User: What is the target, and where does the binder sit?

Model: It is a DUF1902 domain-containing protein from Rhodoferax sp. The site spans strands, neighbouring loops and a helical stretch.

User: The target sequence is: MYRVGFPGWKIAARAGFPLHLRVAVHHDPEVDVYWATSTDLRGLVVEAKTMDALVNEVQCGIDTLLEDMFPSSAPIQPVTDLRIDRSVCAA

The starting nanobody, numbered sequentially rather than by an antibody scheme, is: QVQLVESGGGLVQVGGSLRLSCVVSGSVDDEALMGWYRQAPGKRREMVADINFLGSTNYAGSVKGRFTISRDNAKKTSYLQMNNVKPEDTGVYYCRLLSEYAYWGQGTQVTVSS

Here is the predicted structure of the unmutated complex.
Amino acid sequence: MYRVGFPGWKIAARAGFPLHLRVAVHHDPEVDVYWATSTDLRGLVVEAKTMDALVNEVQCGIDTLLEDMFPSSAPIQPVTDLRIDRSVCAA
Amino acid sequence: QVQLVESGGGLVQVGGSLRLSCVVSGSVDDEALMGWYRQAPGKRREMVADINFLGSTNYAGSVKGRFTISRDNAKKTSYLQMNNVKPEDTGVYYCRLLSEYAYWGQGTQVTVSS
Repeated sequence: MYRVGFPGWKIAARAGFPLHLRVAVHHDPEVDVYWATSTDLRGLVVEAKTMDALVNEVQCGIDTLLEDMFPSSAPIQPVTDLRIDRSVCAA
Repeated sequence: QVQLVESGGGLVQVGGSLRLSCVVSGSVDDEALMGWYRQAPGKRREMVADINFLGSTNYAGSVKGRFTISRDNAKKTSYLQMNNVKPEDTGVYYCRLLSEYAYWGQGTQVTVSS
């Protein structure tokens, strides 16, 4: 699969090659919410109260950003690789 | 250094309207998520609304249809328009910015009086 954000990925996307992207998941313990970002897809920043809701927000965020980039094409649905940040337990 | 400064808080009558503003200063990604949280006395800080750089929004169910979030990317500012306010909307409202890091403002008090 071709990685989103790698050189030439927009050409691969238009040609119908399978795509993937990496999404980092964070937890904010102060407000007990999850949030997600991606270095592969700039502008993907979402937050949600539960992991189930976060997965939905990530998918919707990806769809919104890709529709903005590829407005005349069929929806592009990359495989999302969720990566969970390790947290350090504070004293 | 990133700073978030809220303004527009104060006293408002039940059923009234109030507009909050949050100005972001410092070097931050212009594709950041902007949002508002609130904290009522004795409660956890809760999400109210957020808006991404393309203008896509999310709202807490308790404020949907009454509150509107917007942003002006050129001014690095988010706005929370609060309409038809209720006593349960009383609390400290915090501006929030998400990019590589999570940032918070100092908060602005909103008090809904009957």

Model: All structures and binding effects here are computed, not measured, and may be mistaken. Each mutant is compared with the template, the best design so far.

User: Take E to F at position 100 and Y to V at 101, in CDR3. Both original residues graze the target's W35. This would impair recognition. True?

Model: Not true; predicted recognition stays about steady, so the template stands. F100 packs against the target's T37, S38 and T39, while V101 still grazes W35. The added contacts leave the tie unexplained.

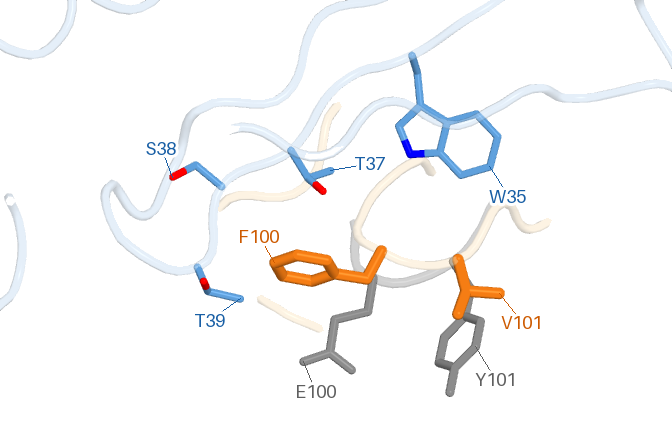
E to F at 100 and Y to V at 101 near target W35 and T37 to T39, with old side chains gray, new ones orange and target residues blue. Here and below, any dashes link polar atoms that lie close in one sampled model; a bond that most other predictions lack is treated as absent in the text.

User: Consider L to P at 33, F to H at 53 and N to Q at 58. L33 packs against target V45 and E47, F53 against G43 and L65, and N58 brushes E57. With only these differences, would binding remain the same?

Model: No, it is predicted to fall sharply, with no reliable pose. Proline may distort CDR1, and histidine may suit a nonpolar patch poorly.

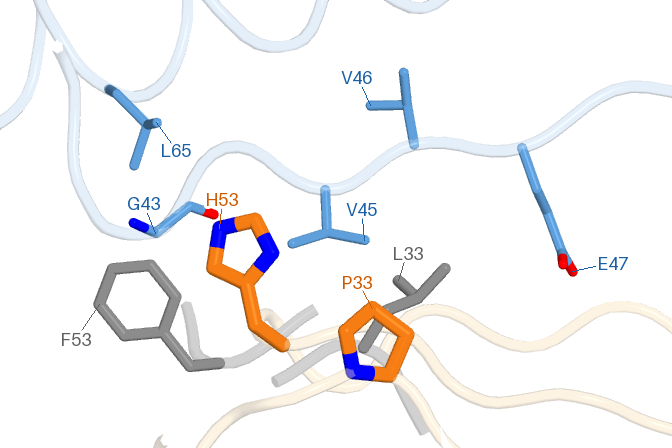
L to P at 33 and F to H at 53 near target G43, V45, E47 and L65.

User: What would you expect from D to N at 29, L to I at 33 and N to Q at 58? D29 forms a salt bridge with target R42; the others contact V45, E47 and E57 as before.

Model: Weaker predicted binding, and an uncertain placement. Losing the charge or reshaping position 33 could be responsible.

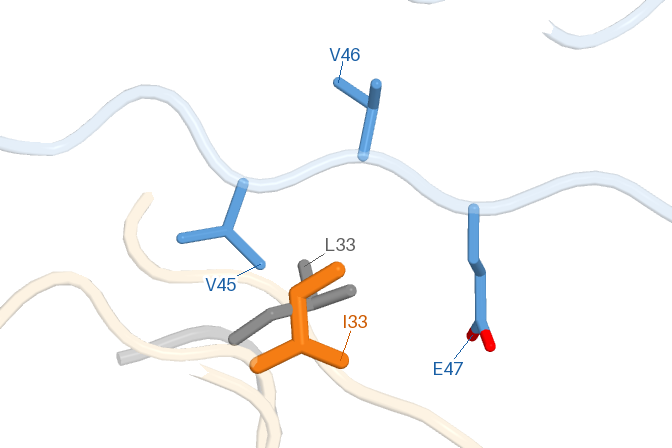
L to I at 33 near target V45, V46 and E47.

User: Any benefit from S to F at 56 and Y to R at 101? S56, in CDR2, has no steady contact, and Y101 grazes target W35.

Model: Yes, a predicted benefit, and this becomes the template. F56 reaches the target's helical T64, while R101 only skims W35. The ring plausibly adds packing, though either substitution could contribute.

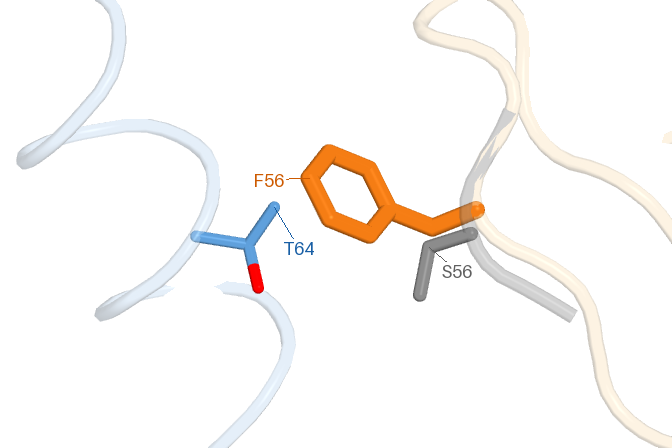
S to F at 56 beside target T64.

User: Could L to V at 33 and L to Y at 98 cost some grip? Both leucines lie against target V45 and E47, and L98 also meets W35.

Model: Yes, the modelled grip loosens greatly, and no dependable pose emerges. Valine may fall short where tyrosine crowds its neighbours.

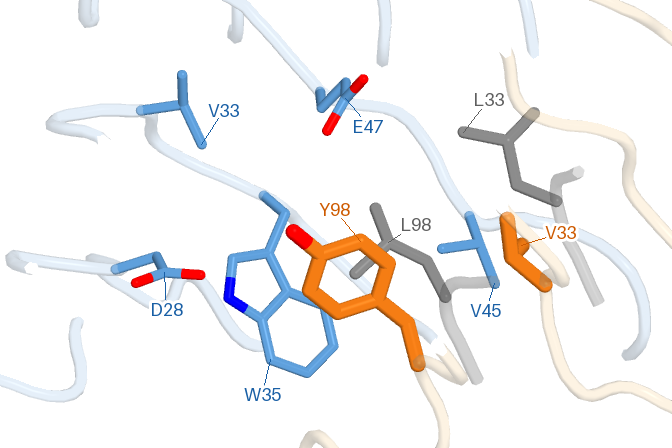
L to V at 33 and L to Y at 98 near target W35, V45 and E47.

User: In what direction, if any, would L to V at 33 with R to T at 96 move binding? L33 rests on target V45 and E47; R96 forms salt bridges with D28 and E47.

Model: Steeply downward in the prediction, without a settled pose. Threonine lacks the charge and reach to bridge those acids, and valine may add to the loss.

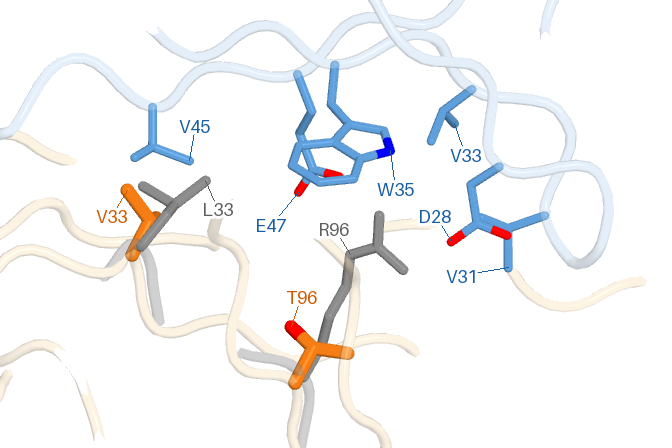
L to V at 33 and R to T at 96, overlaid on the template's pose, near target D28, V45 and E47.

User: Take F to M at 53 and L to I at 98. F53 covers target G43 and L65; L98 covers W35, V45 and E47. This would impair recognition. True?

Model: True, predicted recognition suffers. I98 keeps its partners, but M53 loses L65, and the binder's E31 loses its hydrogen bond to the G43 backbone. New packing by binder L33 on V46 and L54 on T64 apparently cannot compensate.

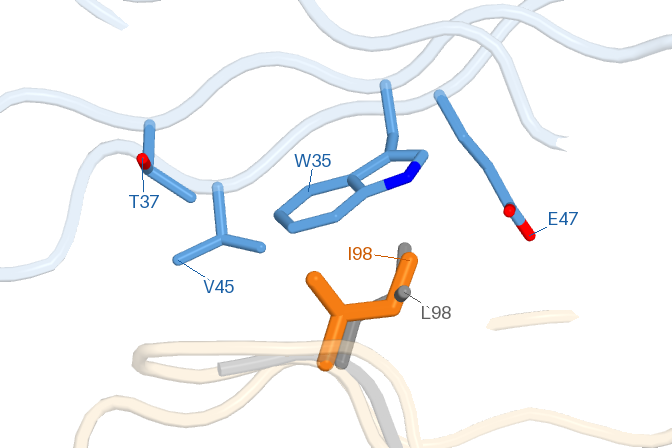
L to I at 98 among target W35, T37, V45 and E47.

User: Now L to W at 98, S to L at 99 and R to I at 101. L98 packs on target W35, V45 and E47; S99 brushes W35 and T37, and R101 brushes W35. Would binding remain the same?

Model: No, computed binding drops heavily, and the pose is unresolved. Tryptophan, like tyrosine, may be too bulky at 98, though neither appears alone.

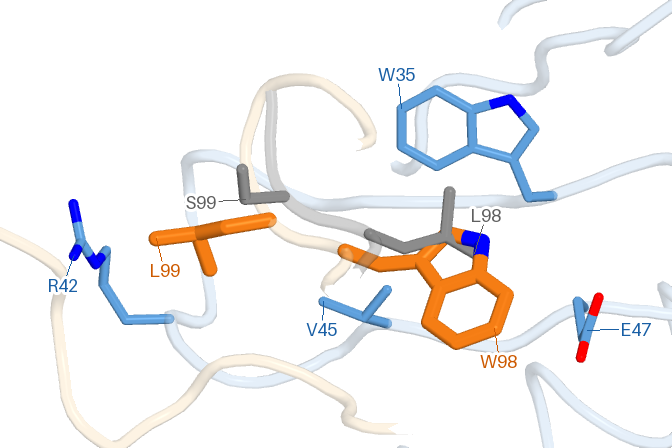
L to W at 98 and S to L at 99 near target W35, V45 and E47.

User: What do you expect from L to R at both 33 and 54? L33 contacts target V45 and E47, and L54 contacts L65 and D68.

Model: Much weaker predicted binding, with no trustworthy pose. Despite the nearby acids, charged side chains probably replace the leucines' nonpolar packing poorly.

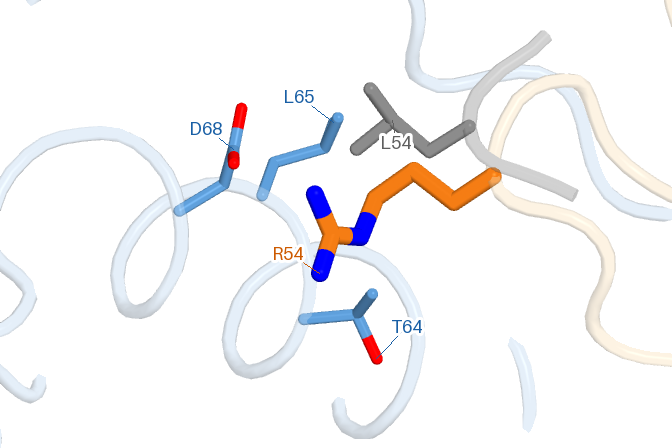
L to R at 54 near target T64, L65 and D68.

User: Any benefit from N to R at 58 and R to Y at 96? N58 brushes target E57, and R96 pairs with D28 and E47.

Model: None. It is a large predicted liability, leaving the placement uncertain. An arginine at 58 seemingly cannot replace one lying between those two acids.

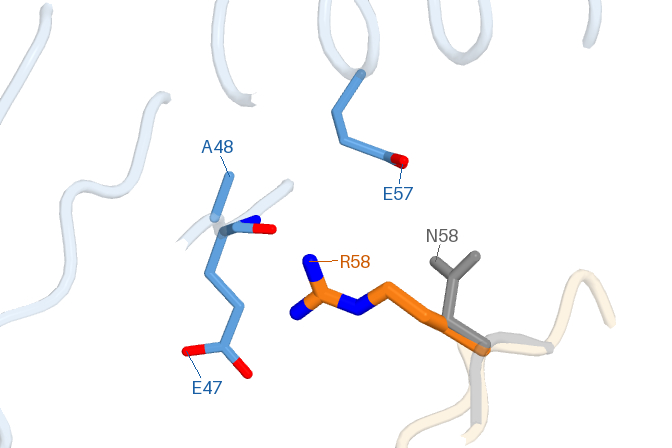
N to R at 58, overlaid on the template's pose, near target E47, A48 and E57.

User: Could E to H at 31 and F to S at 56 cost grip? Binder E31 packs on target R42 and G43, with a salt bridge to the first and a hydrogen bond to the second's backbone. F56 touches T64.

Model: No, the modelled grip stays about as before, as does the template. H31 keeps the packing and hydrogen-bonds to R42, while S56 loses T64. Either the effects cancel or neither matters much.

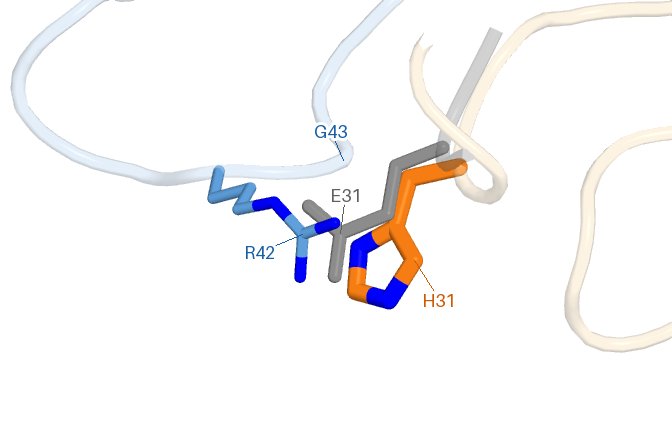
E to H at 31 beside target R42 and G43.

User: Which way, if any, would L to H at 33 and E to L at 100 move binding? L33 sits on target V45 and E47; E100 grazes W35.

Model: Far downward, as computed, with no convincing pose. Position 33 is the likelier cause, since a polar ring replaces a well-packed leucine.

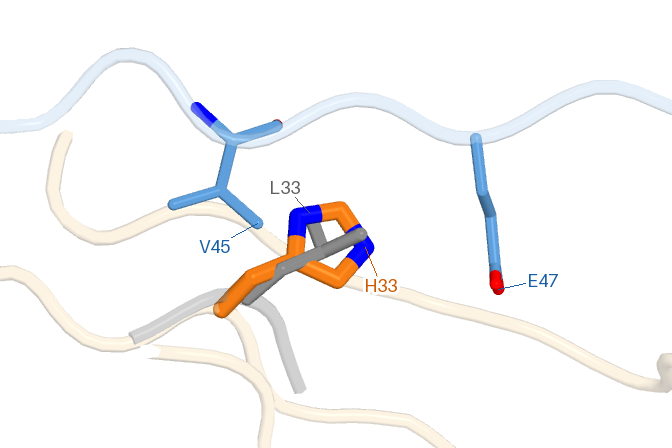
L to H at 33 beside target V45 and E47.

User: Take E to T at 31, L to N at 98 and E to W at 100. Binder E31 engages target R42 and G43, L98 meets W35, V45 and E47, and E100 grazes W35. This would impair recognition. True?

Model: Not true; predicted recognition improves, and this mutant becomes the template. W100 spreads over the target's H26, T37, S38 and T39. N98 keeps W35 and hydrogen-bonds to E47. T31 retains only G43, and binder Y37 stops packing on E47. The broad ring and new bond may outweigh those losses, but their shares are unknown.

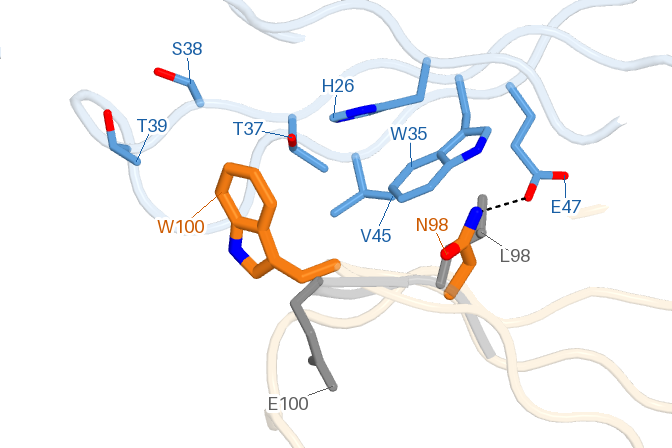
L to N at 98 and E to W at 100 near target H26, W35, T37 to T39 and E47.

User: Consider L to V at 33 and R to K at 96. L33 packs on target V45 and E47; R96 bridges D28 and E47 and lies against the latter. Would binding remain the same?

Model: No, it is predicted to plunge, with no firm pose. Lysine keeps the charge but lacks arginine's forked tip, although valine alone might explain the loss.

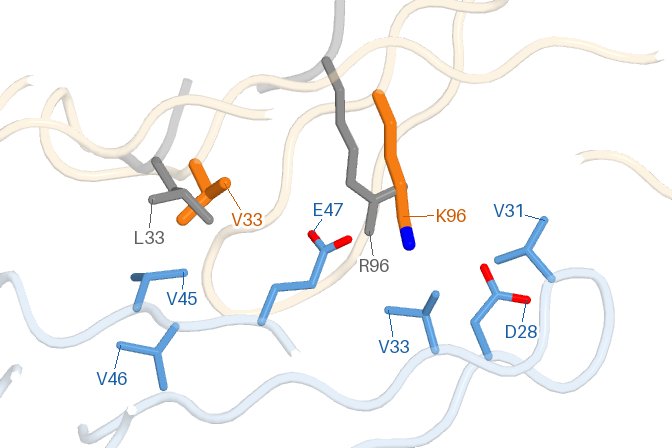
L to V at 33 and R to K at 96 near target D28, V45 and E47.

User: What would you expect from L to N at 54 and F to Y at 56? L54 packs against target L65 and D68, and F56 against T64.

Model: Weaker modelled binding. N54 hydrogen-bonds to D68 but gives up its packing, and Y56 shifts to C60. An exposed hydrogen bond probably repays little of the lost nonpolar contact.

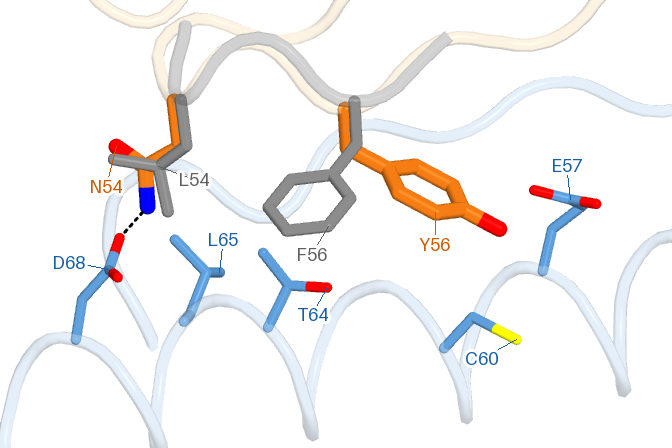
L to N at 54 and F to Y at 56 near target C60, T64, L65 and D68.

User: Any benefit from D to E at 30 and A to Y at 102? Binder D30 forms a salt bridge with target R42, and A102 brushes D28.

Model: Yes, a predicted benefit, making this the template. Binder E30 only skims R42, but Y102 hydrogen-bonds to the target's D28 and packs against its D28, E30 and W35. Binder W100 also gains target A24, and W104 hydrogen-bonds to target E30. Tyrosine filling space beside W35 is a plausible explanation, though it is not isolated.

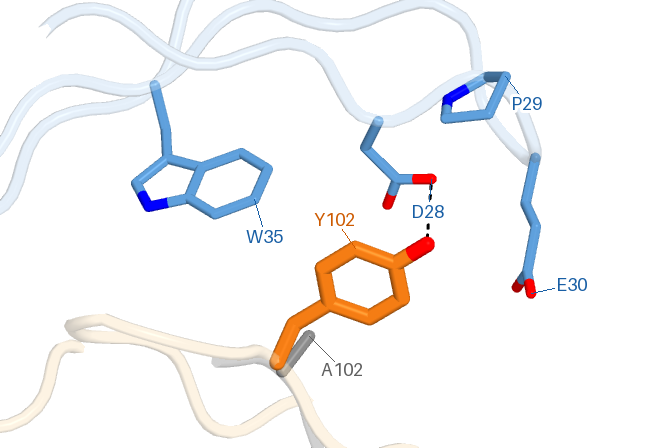
A to Y at 102 among target D28, P29, E30 and W35.

User: Which design is best overall?

Model: That last mutant, with a confidently modelled interface and far better predicted binding than the start. Its sequence is: QVQLVESGGGLVQVGGSLRLSCVVSGSVDETALMGWYRQAPGKRREMVADINFLGFTNYAGSVKGRFTISRDNAKKTSYLQMNNVKPEDTGVYYCRLNSWRYYWGQGTQVTVSS

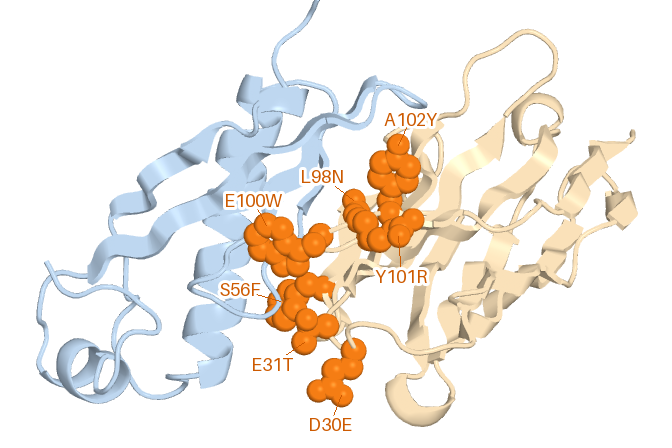
The final complex, with the target pale blue, the binder pale orange and side chains that differ from the start as orange spheres.

User: What does this target want from a binder?

Model: The predictions favor a core of leucine at 33 against the target's V45 and E47, and arginine at 96 between its D28 and E47. Every mutant replacing either fares worse, although always with other substitutions present.

In CDR3, they favor a compact hydrogen-bonding residue at 98, tryptophan at 100 over the target's H26 and T37 to T39, and tyrosine at 102 beside its D28. Toward the helix, they favor nonpolar packing from binder F53 and L54, and less certainly F56. Salt bridges from binder positions 30 and 31 to target R42 appear dispensable. The predictions argue against large rings at 98, polar residues at 54, and even conservative substitutions at 33 or 96.